Side-chain swaps in an antibody Fv against a MafI family immunity protein

The binder covers a largely helical surface of a MafI family immunity protein from Comamonadaceae, where acidic side chains lie among aromatic and aliphatic ones and a short loop joins two helices. The target sequence may represent one domain of the protein. All structures and binding effects described here are computed, and none has been measured.

Target: MTQEEELRQLANAFFRKLDKFHIDAIKEYVDHGESTLALEMLCDFLGDHGVVLSTFEYQEITRLGVLLDLDINDARLTYLQTLMTNH

Starting Fv: VH: QVQLQQSGPGLVKPSQTLSLTCGISGDSVSSSSSRWNWLRQSPSRGLEWLGRTYYKDSWQNDYAVSMKSRITINPDTSRNQFSLQLNSVTPEDTAVYYCARAGRSTGGGRRYGLDVWGRGTLVTVSS VL: QSVLTQPPSASGTPGQRVTISCSGSSSNIGGFPVNWYQQVPGKPPKLLIYYTNNRASGVSDRFSGSKSGTSASLAISGLQSEDEADYYCEARDSSVKGQVFGGGTKLTVL

The two are predicted to dock like this:
């Protein structure tokens, strides 16, 4: 599965946590050669809406971030880590 | 420092093809971090994005839906440039045409907007 | 007709703060980052703000950008005579499948 396909699937997995329009905007950039930008947008939407993340969701975001050469010390990723369930 | 140099004729007859070239210095047309755009500006239509070319695993093109049937943007790696061809022009295609780069910060950071622009070329479509 | 709506003009006196609005829809500003450009007569546009609120290299911290919902705003503080120019907002639009621009705002410094 390509990184584009994986990122589309990850975006779709948030259908209960983000508005459809936000998910569609992320997929628009994936489909037009801007997957790193699309992942940055996903992180911003999750952070802005205070979305509670499962461990799996956070791990998938960071895994794809590394594959897309996103800075792993990016403040957005650090902030998203604080949104994970405390259990 | 990235710079863009535009060239091409400023007068084109209706029904003919408008052709412009944008030379690149300080970057490569095949850079995977850069996107190479054509735009135009006229009093009646304002700023319009026409399309782009870029390299990601292979050469890719994205064209504005309104232009898709008439536009071609081609890279030329040997001359480090990219071109615009717009077929079947009418007087409504009279505008200042710009080439522009959308870059990305080092380390896969945020994509810039159109951060480097050519000086513009006025193209008049008239008999 | 521009897809993004800007006021055709704005004005202020030196030292004032001016804001320029950019109104869009869910197909553009609602989901996509906004860029801002300054254009001095006779010159190409110059990038001021990218990804909604980041200043381009060499741009004064007097310029700032923001967005809320389907609208974006460019703020210019400490207005100076050299700020007199046309200002354009830009974002991707999913219906057009490309970049769209505002109609531009001519800023006059009185």
């Amino acid at each position: 599965m390509t990184q584009e396909e994986e990122l589309r699937q990850l975006a779709n997995a948030f259908f209960r946590k983000l508005d459809k329009f936000h998910i569609d905007a992320i997929k628009e950039y994936v489909d037009h050669g801007e997957s790193t930008l699309a992942l940055e947008m996903l992180c911003d939407f999750l952070g802005d809406h205070g979305v509670v993340l499962s461990t799996f969701e956070y791990q998938e975001i960071t895994r794809l971030g590394v594959l897309l050469d996103l800075d792993i010390n990016d403040a957005r990723l650090t902030y998203l880590q604080t949104l994970m369930t405390n259990h | 420092q990235v710079q863009l140099q535009q060239s091409g004729p400023g007068l084109v007859k209706p029904s003919q093809t408008l052709s412009l070239t944008c030379g690149i210095s300080g970057d490569s047309v095949s850079s995977s971090s850069s996107r190479w755009n054509w735009l135009r500006q006229s009093p009646s239509r304002g700023l319009e994005w026409l399309g782009r070319t870029y390299y990601k695993d292979s050469w890719q093109n994205d064209y504005a839906v309104s232009m898709k049937s008439r536009i071609t943007i081609n890279p030329d790696t040997s001359r480090n440039q990219f071109s615009l061809q717009l077929n079947s022009v009418t007087p409504e295609d009279t505008a200042v045409y710009y080439c522009a780069r959308a870059g990305r910060s080092t380390g896969g950071g945020r994509r810039y907007g159109l951060d480097v622009w050519g000086r513009g070329t006025l193209v008049t479509v008239s008999s | 007709q521009s897809v993004l709506t800007q006021p055709p003009s704005a004005s202020g006196t030196p030292g004032q703060r001016v804001t320029i609005s950019c109104s869009g829809s869910s197909s553009n500003i609602g989901g996509f980052p906004v860029n801002w450009y300054q254009q001095v007569p006779g010159k190409p546009p110059k990038l001021l703000i990218y990804y909604t609120n980041n200043r381009a290299s060499g741009v004064s911290d007097r310029f700032s950008g923001s967005k809320s919902g389907t609208s974006a705003s460019l703020a210019i503080s400490g207005l100076q005579s050299e700020d007199e120019a046309d200002y354009y907002c830009e974002a991707r639009d999913s219906s057009v499948k490309g970049q769209v621009f505002g109609g531009g705002t001519k800023l006059t410094v009185l």

Residues are numbered sequentially along each chain, not by an antibody scheme. Binder residues are marked heavy or light, and all others belong to the target. Each design is made from and compared with the incumbent, the best design so far.

The first design combines light p.Phe32Met in CDR-L1 with light p.Arg92Tyr in CDR-L3. The phenylalanine rests against Ala25, Glu28, Tyr29 and Met41, while the arginine lies along Glu28, Tyr29 and His32 and forms a salt bridge with Glu28. The pair is predicted to weaken binding greatly. No reliable pose emerges, and this design alone cannot show which swap is responsible.

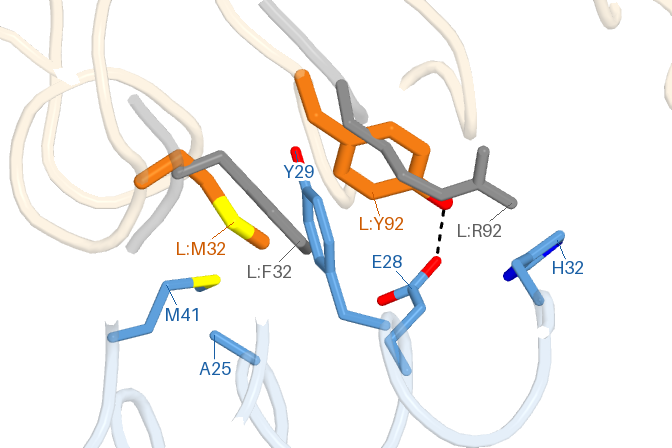
Light p.Phe32Met and p.Arg92Tyr near Ala25, Glu28, Tyr29, His32 and Met41, with old side chains gray, new ones orange and target residues blue. The close-ups each come from a single predicted structure, whose polar contacts are dashed; the text counts only contacts that most of the models share.

Light p.Ser27Ala removes a hydroxyl from a CDR-L1 residue that only grazes Phe21. Predicted binding is essentially unchanged, and the starting Fv remains the incumbent. The alanine makes no lasting contact with the target, which suggests that this peripheral position contributes little.

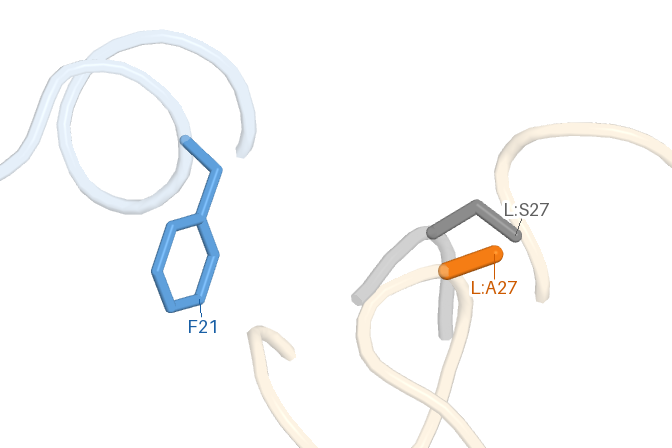
Light p.Ser27Ala beside Phe21.

In CDR-H1, heavy p.Arg35Glu replaces an arginine that hydrogen-bonds to the Gly33 backbone and pairs with Glu34. The swap is predicted to weaken binding severely. The complex cannot be modelled with confidence, probably because glutamate cannot donate the hydrogen bond and brings a negative charge toward Glu34.

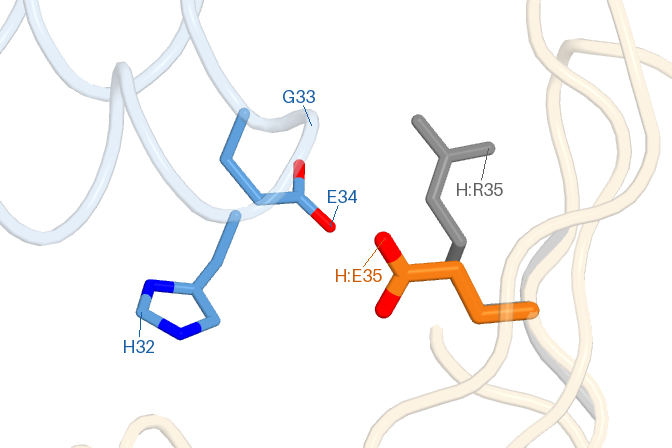
Heavy p.Arg35Glu laid onto the incumbent's pose, near His32, Gly33 and Glu34.

Heavy p.Gly107Leu adds a side chain in CDR-H3, where the glycine brushes Asp69 and Asp71. This is predicted to weaken binding, and the pose becomes uncertain. Leucine may fit poorly beside these carboxylates, or the loop may need the backbone freedom of glycine.

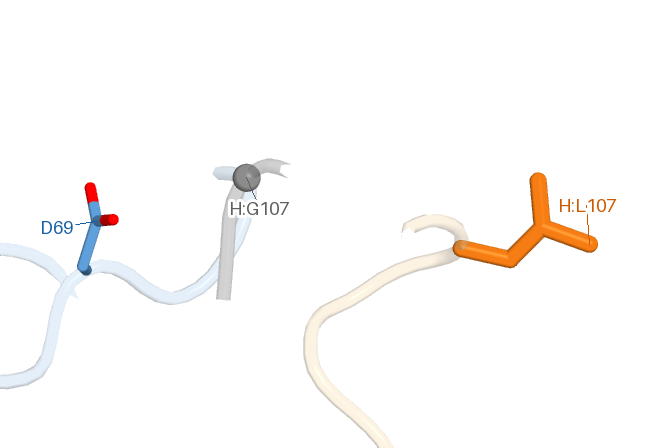
Heavy p.Gly107Leu laid onto the incumbent's pose, near Asp69.

Light p.Arg92Tyr is next made alone, again replacing the arginine that contacts Tyr29 and His32 and pairs with Glu28. It is predicted to strengthen binding greatly, and this design becomes the incumbent. The tyrosine lies against the same residues and hydrogen-bonds to Glu28. Heavy Arg52 gains a hydrogen bond and close contact with His32, which heavy Asp62 now also touches, while heavy Arg110 loses its backbone hydrogen bond to Glu40. A ring probably suits the aromatic pair Tyr29 and His32 better than arginine does, with the hydroxyl still serving Glu28. The result also implicates light p.Phe32Met in the first design's predicted loss.

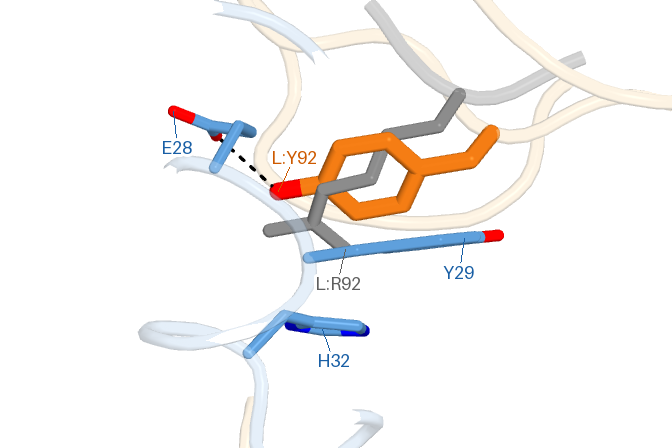
Light p.Arg92Tyr with Glu28, Tyr29 and His32.

Light p.Tyr51Met changes a CDR-L2 tyrosine that sits against Leu37, Glu40 and Asp44 and hydrogen-bonds to Asp44 and the Met41 backbone. The swap is predicted to weaken binding sharply, and it leaves no dependable pose. Methionine is hydrophobic but offers neither a flat ring nor a hydroxyl, and this mixed patch appears to need one or both.

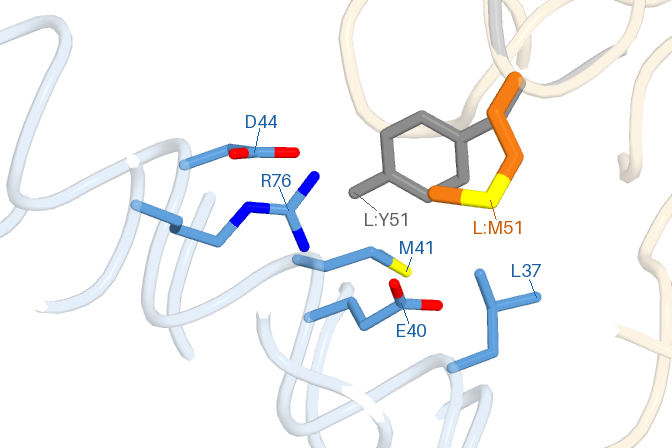
Light p.Tyr51Met laid onto the incumbent's pose, near Leu37, Glu40, Met41, Asp44 and Arg76.

In CDR-H2, heavy p.Arg52Trp replaces an arginine that lies against His32, hydrogen-bonds to its side chain and backbone, and forms a salt bridge with Glu34. Binding is predicted to weaken greatly. The placement of the Fv becomes unreliable, plausibly because a rigid, neutral indole cannot reproduce this polar network.

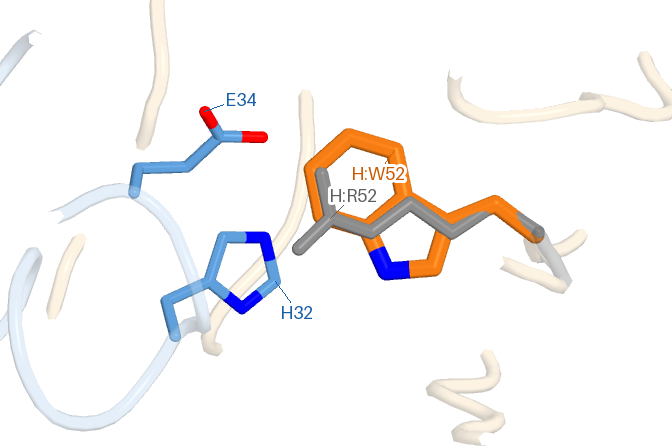
Heavy p.Arg52Trp laid onto the incumbent's pose, near His32 and Glu34.

The next design joins heavy p.Arg35Asn to light p.Tyr51His. The arginine engages Gly33 and Glu34, and the tyrosine contacts Leu37, Glu40, Met41 and Asp44. Together the swaps are predicted to weaken binding by a wide margin, with no trustworthy pose. Both new side chains can form hydrogen bonds but may be too short to reach the old partners. Their separate effects are unresolved.

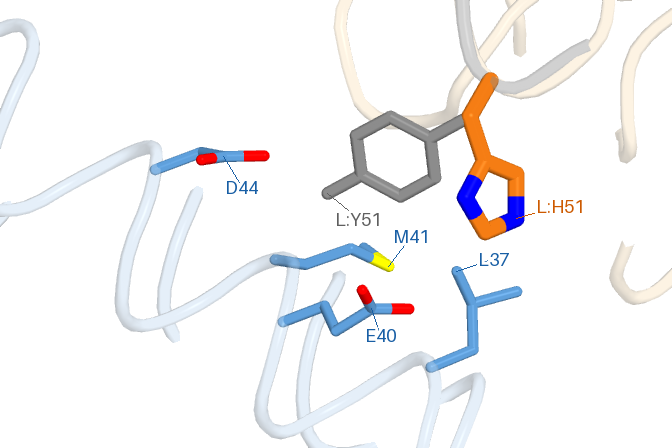
Light p.Tyr51His laid onto the incumbent's pose, near Leu37, Glu40, Met41 and Asp44.

Heavy p.Arg52Lys keeps the positive charge at the position that engages His32 and Glu34. The swap is predicted to weaken binding severely. As with tryptophan, no settled pose results. Charge alone therefore seems insufficient, and the site probably depends on the flat guanidinium group, which donates hydrogen bonds in several directions.

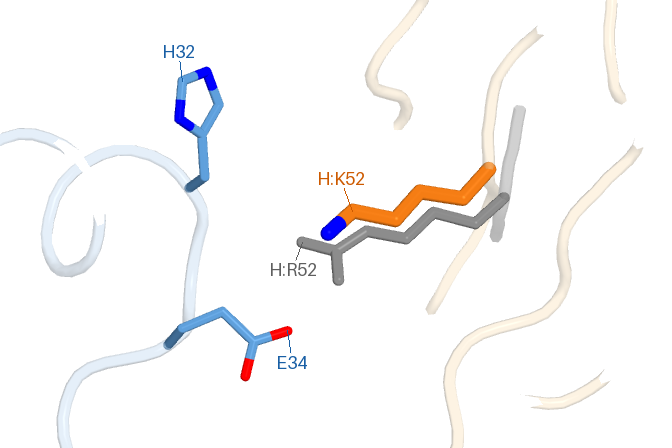
Heavy p.Arg52Lys with His32 and Glu34.

Heavy p.Gln60Arg in CDR-H2 is paired with light p.Gly30Ala in CDR-L1. The glutamine has no persistent target contact, and the glycine only skims Phe21. This design is predicted to strengthen binding and becomes the incumbent. The arginine forms a salt bridge with Glu4, and the alanine meets the Phe21 ring. Heavy Lys56 gains a hydrogen bond to Ser35, while light Ser26 loses contact with Phe21. Either the new charge pair or the added methyl group could account for the gain, since neither swap is tested alone.

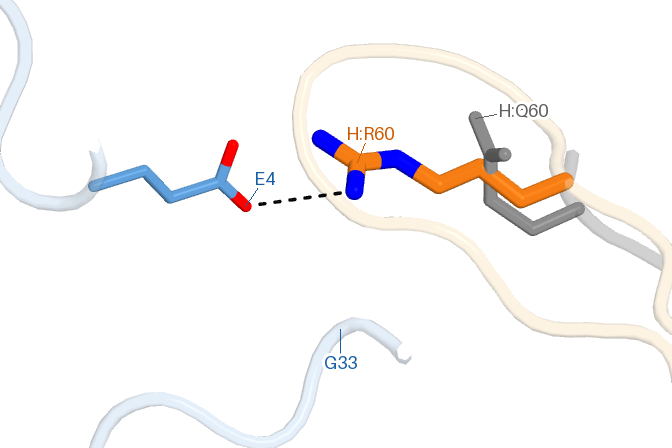
Heavy p.Gln60Arg with Glu4 and Gly33.

Light p.Ala30Arg puts a long, charged side chain in place of the alanine that touches Phe21. Binding is predicted to stay about the same, so the alanine is retained. The arginine also rests on Phe21 but gains no salt bridge, and light Pro33 loses contact with Met41. The position appears to have room for extra length without benefiting from it.

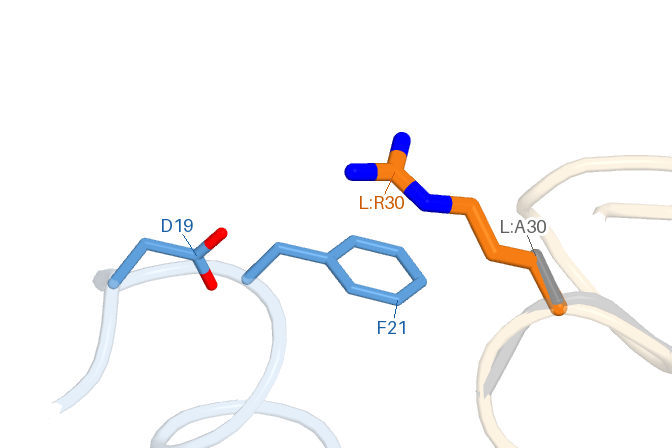
Light p.Ala30Arg near Asp19 and Phe21.

Light p.Gly31Val and light p.Tyr92Asn are made together. The glycine lies at the margin of Phe21, Ala25, Met41 and Phe45, and the tyrosine contacts Glu28, Tyr29 and His32. The combination is predicted to weaken binding greatly. Valine settles against Phe21 and Ala25, while asparagine keeps the hydrogen bond to Glu28 and contact with Tyr29 but no longer reaches His32. Heavy Arg52 loses its salt bridge with Glu34, along with its close contact with His32 and its hydrogen bond to that residue's backbone. The missing ring may unsettle the region around His32, although the valine could also shift the Fv.

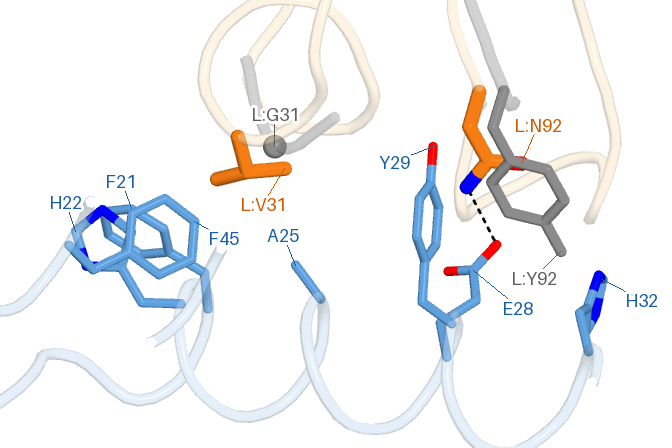
Light p.Gly31Val and p.Tyr92Asn with Phe21, His22, Ala25, Glu28, Tyr29, His32 and Phe45.

Heavy p.Arg35Asn is then combined with heavy p.Arg60Tyr, replacing the arginine that engages Gly33 and Glu34 and the one that pairs with Glu4. The design is predicted to weaken binding sharply and yields no credible pose. Removing positive charge opposite both glutamates is a likely cause, though neither swap is isolated.

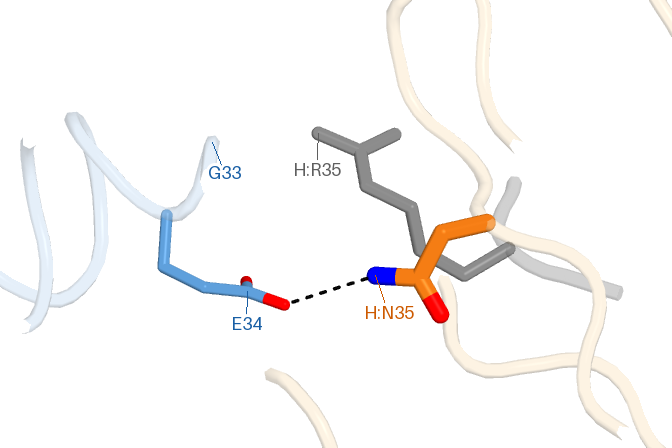
Heavy p.Arg35Asn with Gly33 and Glu34.

Light p.Pro33Ile replaces a CDR-L1 proline that rests on Met41. The swap is predicted to strengthen binding, giving a new incumbent. The isoleucine contacts Leu37, and its backbone hydrogen-bonds to Tyr29. Light Phe32 loses contact with Met41, and heavy Arg110 loses a salt bridge with Glu40. Proline lacks a backbone NH, so the gain may come from supplying that donor as well as a branched hydrophobic side chain.

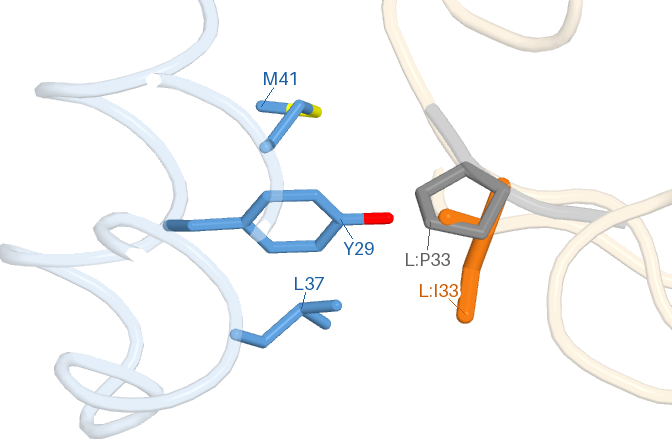
Light p.Pro33Ile with Tyr29, Leu37 and Met41.

In CDR-H3, heavy p.Tyr112Arg replaces a tyrosine that lies against Leu37 and hydrogen-bonds to Glu40. Predicted binding changes little, and the incumbent stands. The arginine holds no stable target contact despite the acidic surroundings. The contacts do not explain why losing the tyrosine costs so little.

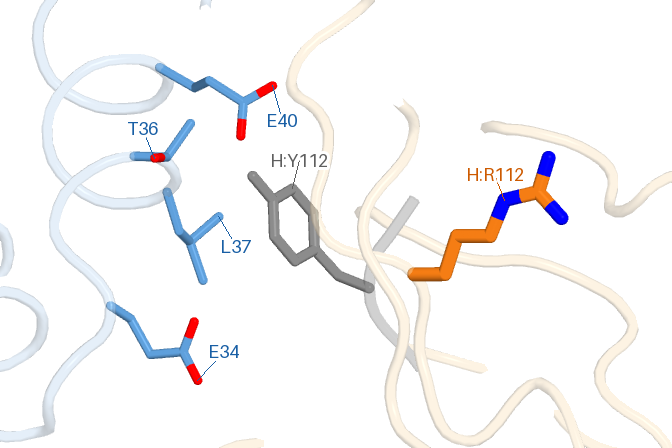
Heavy p.Tyr112Arg near Glu34, Thr36, Leu37 and Glu40.

The best design overall carries heavy p.Gln60Arg with light p.Gly30Ala, p.Pro33Ile and p.Arg92Tyr. Its interface is modelled with confidence, and it is predicted to bind far more strongly than the starting Fv.

Final Fv: VH: QVQLQQSGPGLVKPSQTLSLTCGISGDSVSSSSSRWNWLRQSPSRGLEWLGRTYYKDSWRNDYAVSMKSRITINPDTSRNQFSLQLNSVTPEDTAVYYCARAGRSTGGGRRYGLDVWGRGTLVTVSS VL: QSVLTQPPSASGTPGQRVTISCSGSSSNIAGFIVNWYQQVPGKPPKLLIYYTNNRASGVSDRFSGSKSGTSASLAISGLQSEDEADYYCEAYDSSVKGQVFGGGTKLTVL

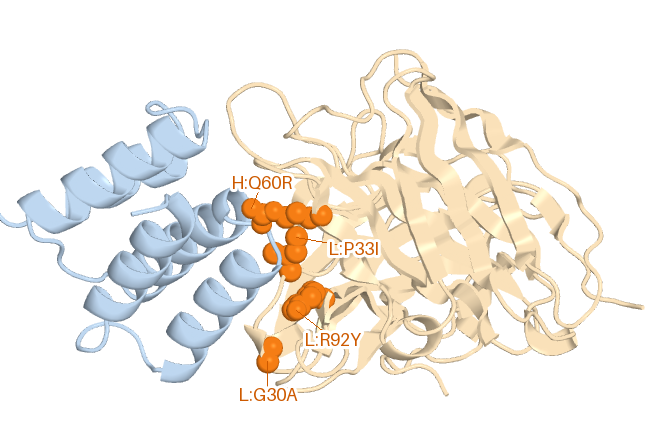
The final complex, with the target pale blue, the binder pale orange and the side chains that differ from the start as orange spheres.

Against this target, the predictions favor arginine at heavy 35 and 52, where it pairs with Glu34 and hydrogen-bonds to the Gly33 and His32 backbone. On the helical face they favor aromatic side chains: light Phe32 over Ala25, Glu28 and Tyr29, light Tyr92 across Glu28, Tyr29 and His32, and light Tyr51 between Leu37 and Asp44. Light 33 is better served by isoleucine than by proline, probably for its free backbone NH and hydrophobic contact. Heavy Arg60 facing Glu4 and light Ala30 facing Phe21 are supported as a pair.

The predictions argue against reversing the charge at heavy 35, substituting lysine or tryptophan at heavy 52, exchanging the rings at light 32 or 51 for methionine, and placing leucine at heavy Gly107. Light 27, light 30 and heavy 112 tolerate the single swaps tried. Although the surface is acidic, added positive charge is not a general advantage in these models, and it appears useful only where the side chain reaches a specific partner with suitable geometry.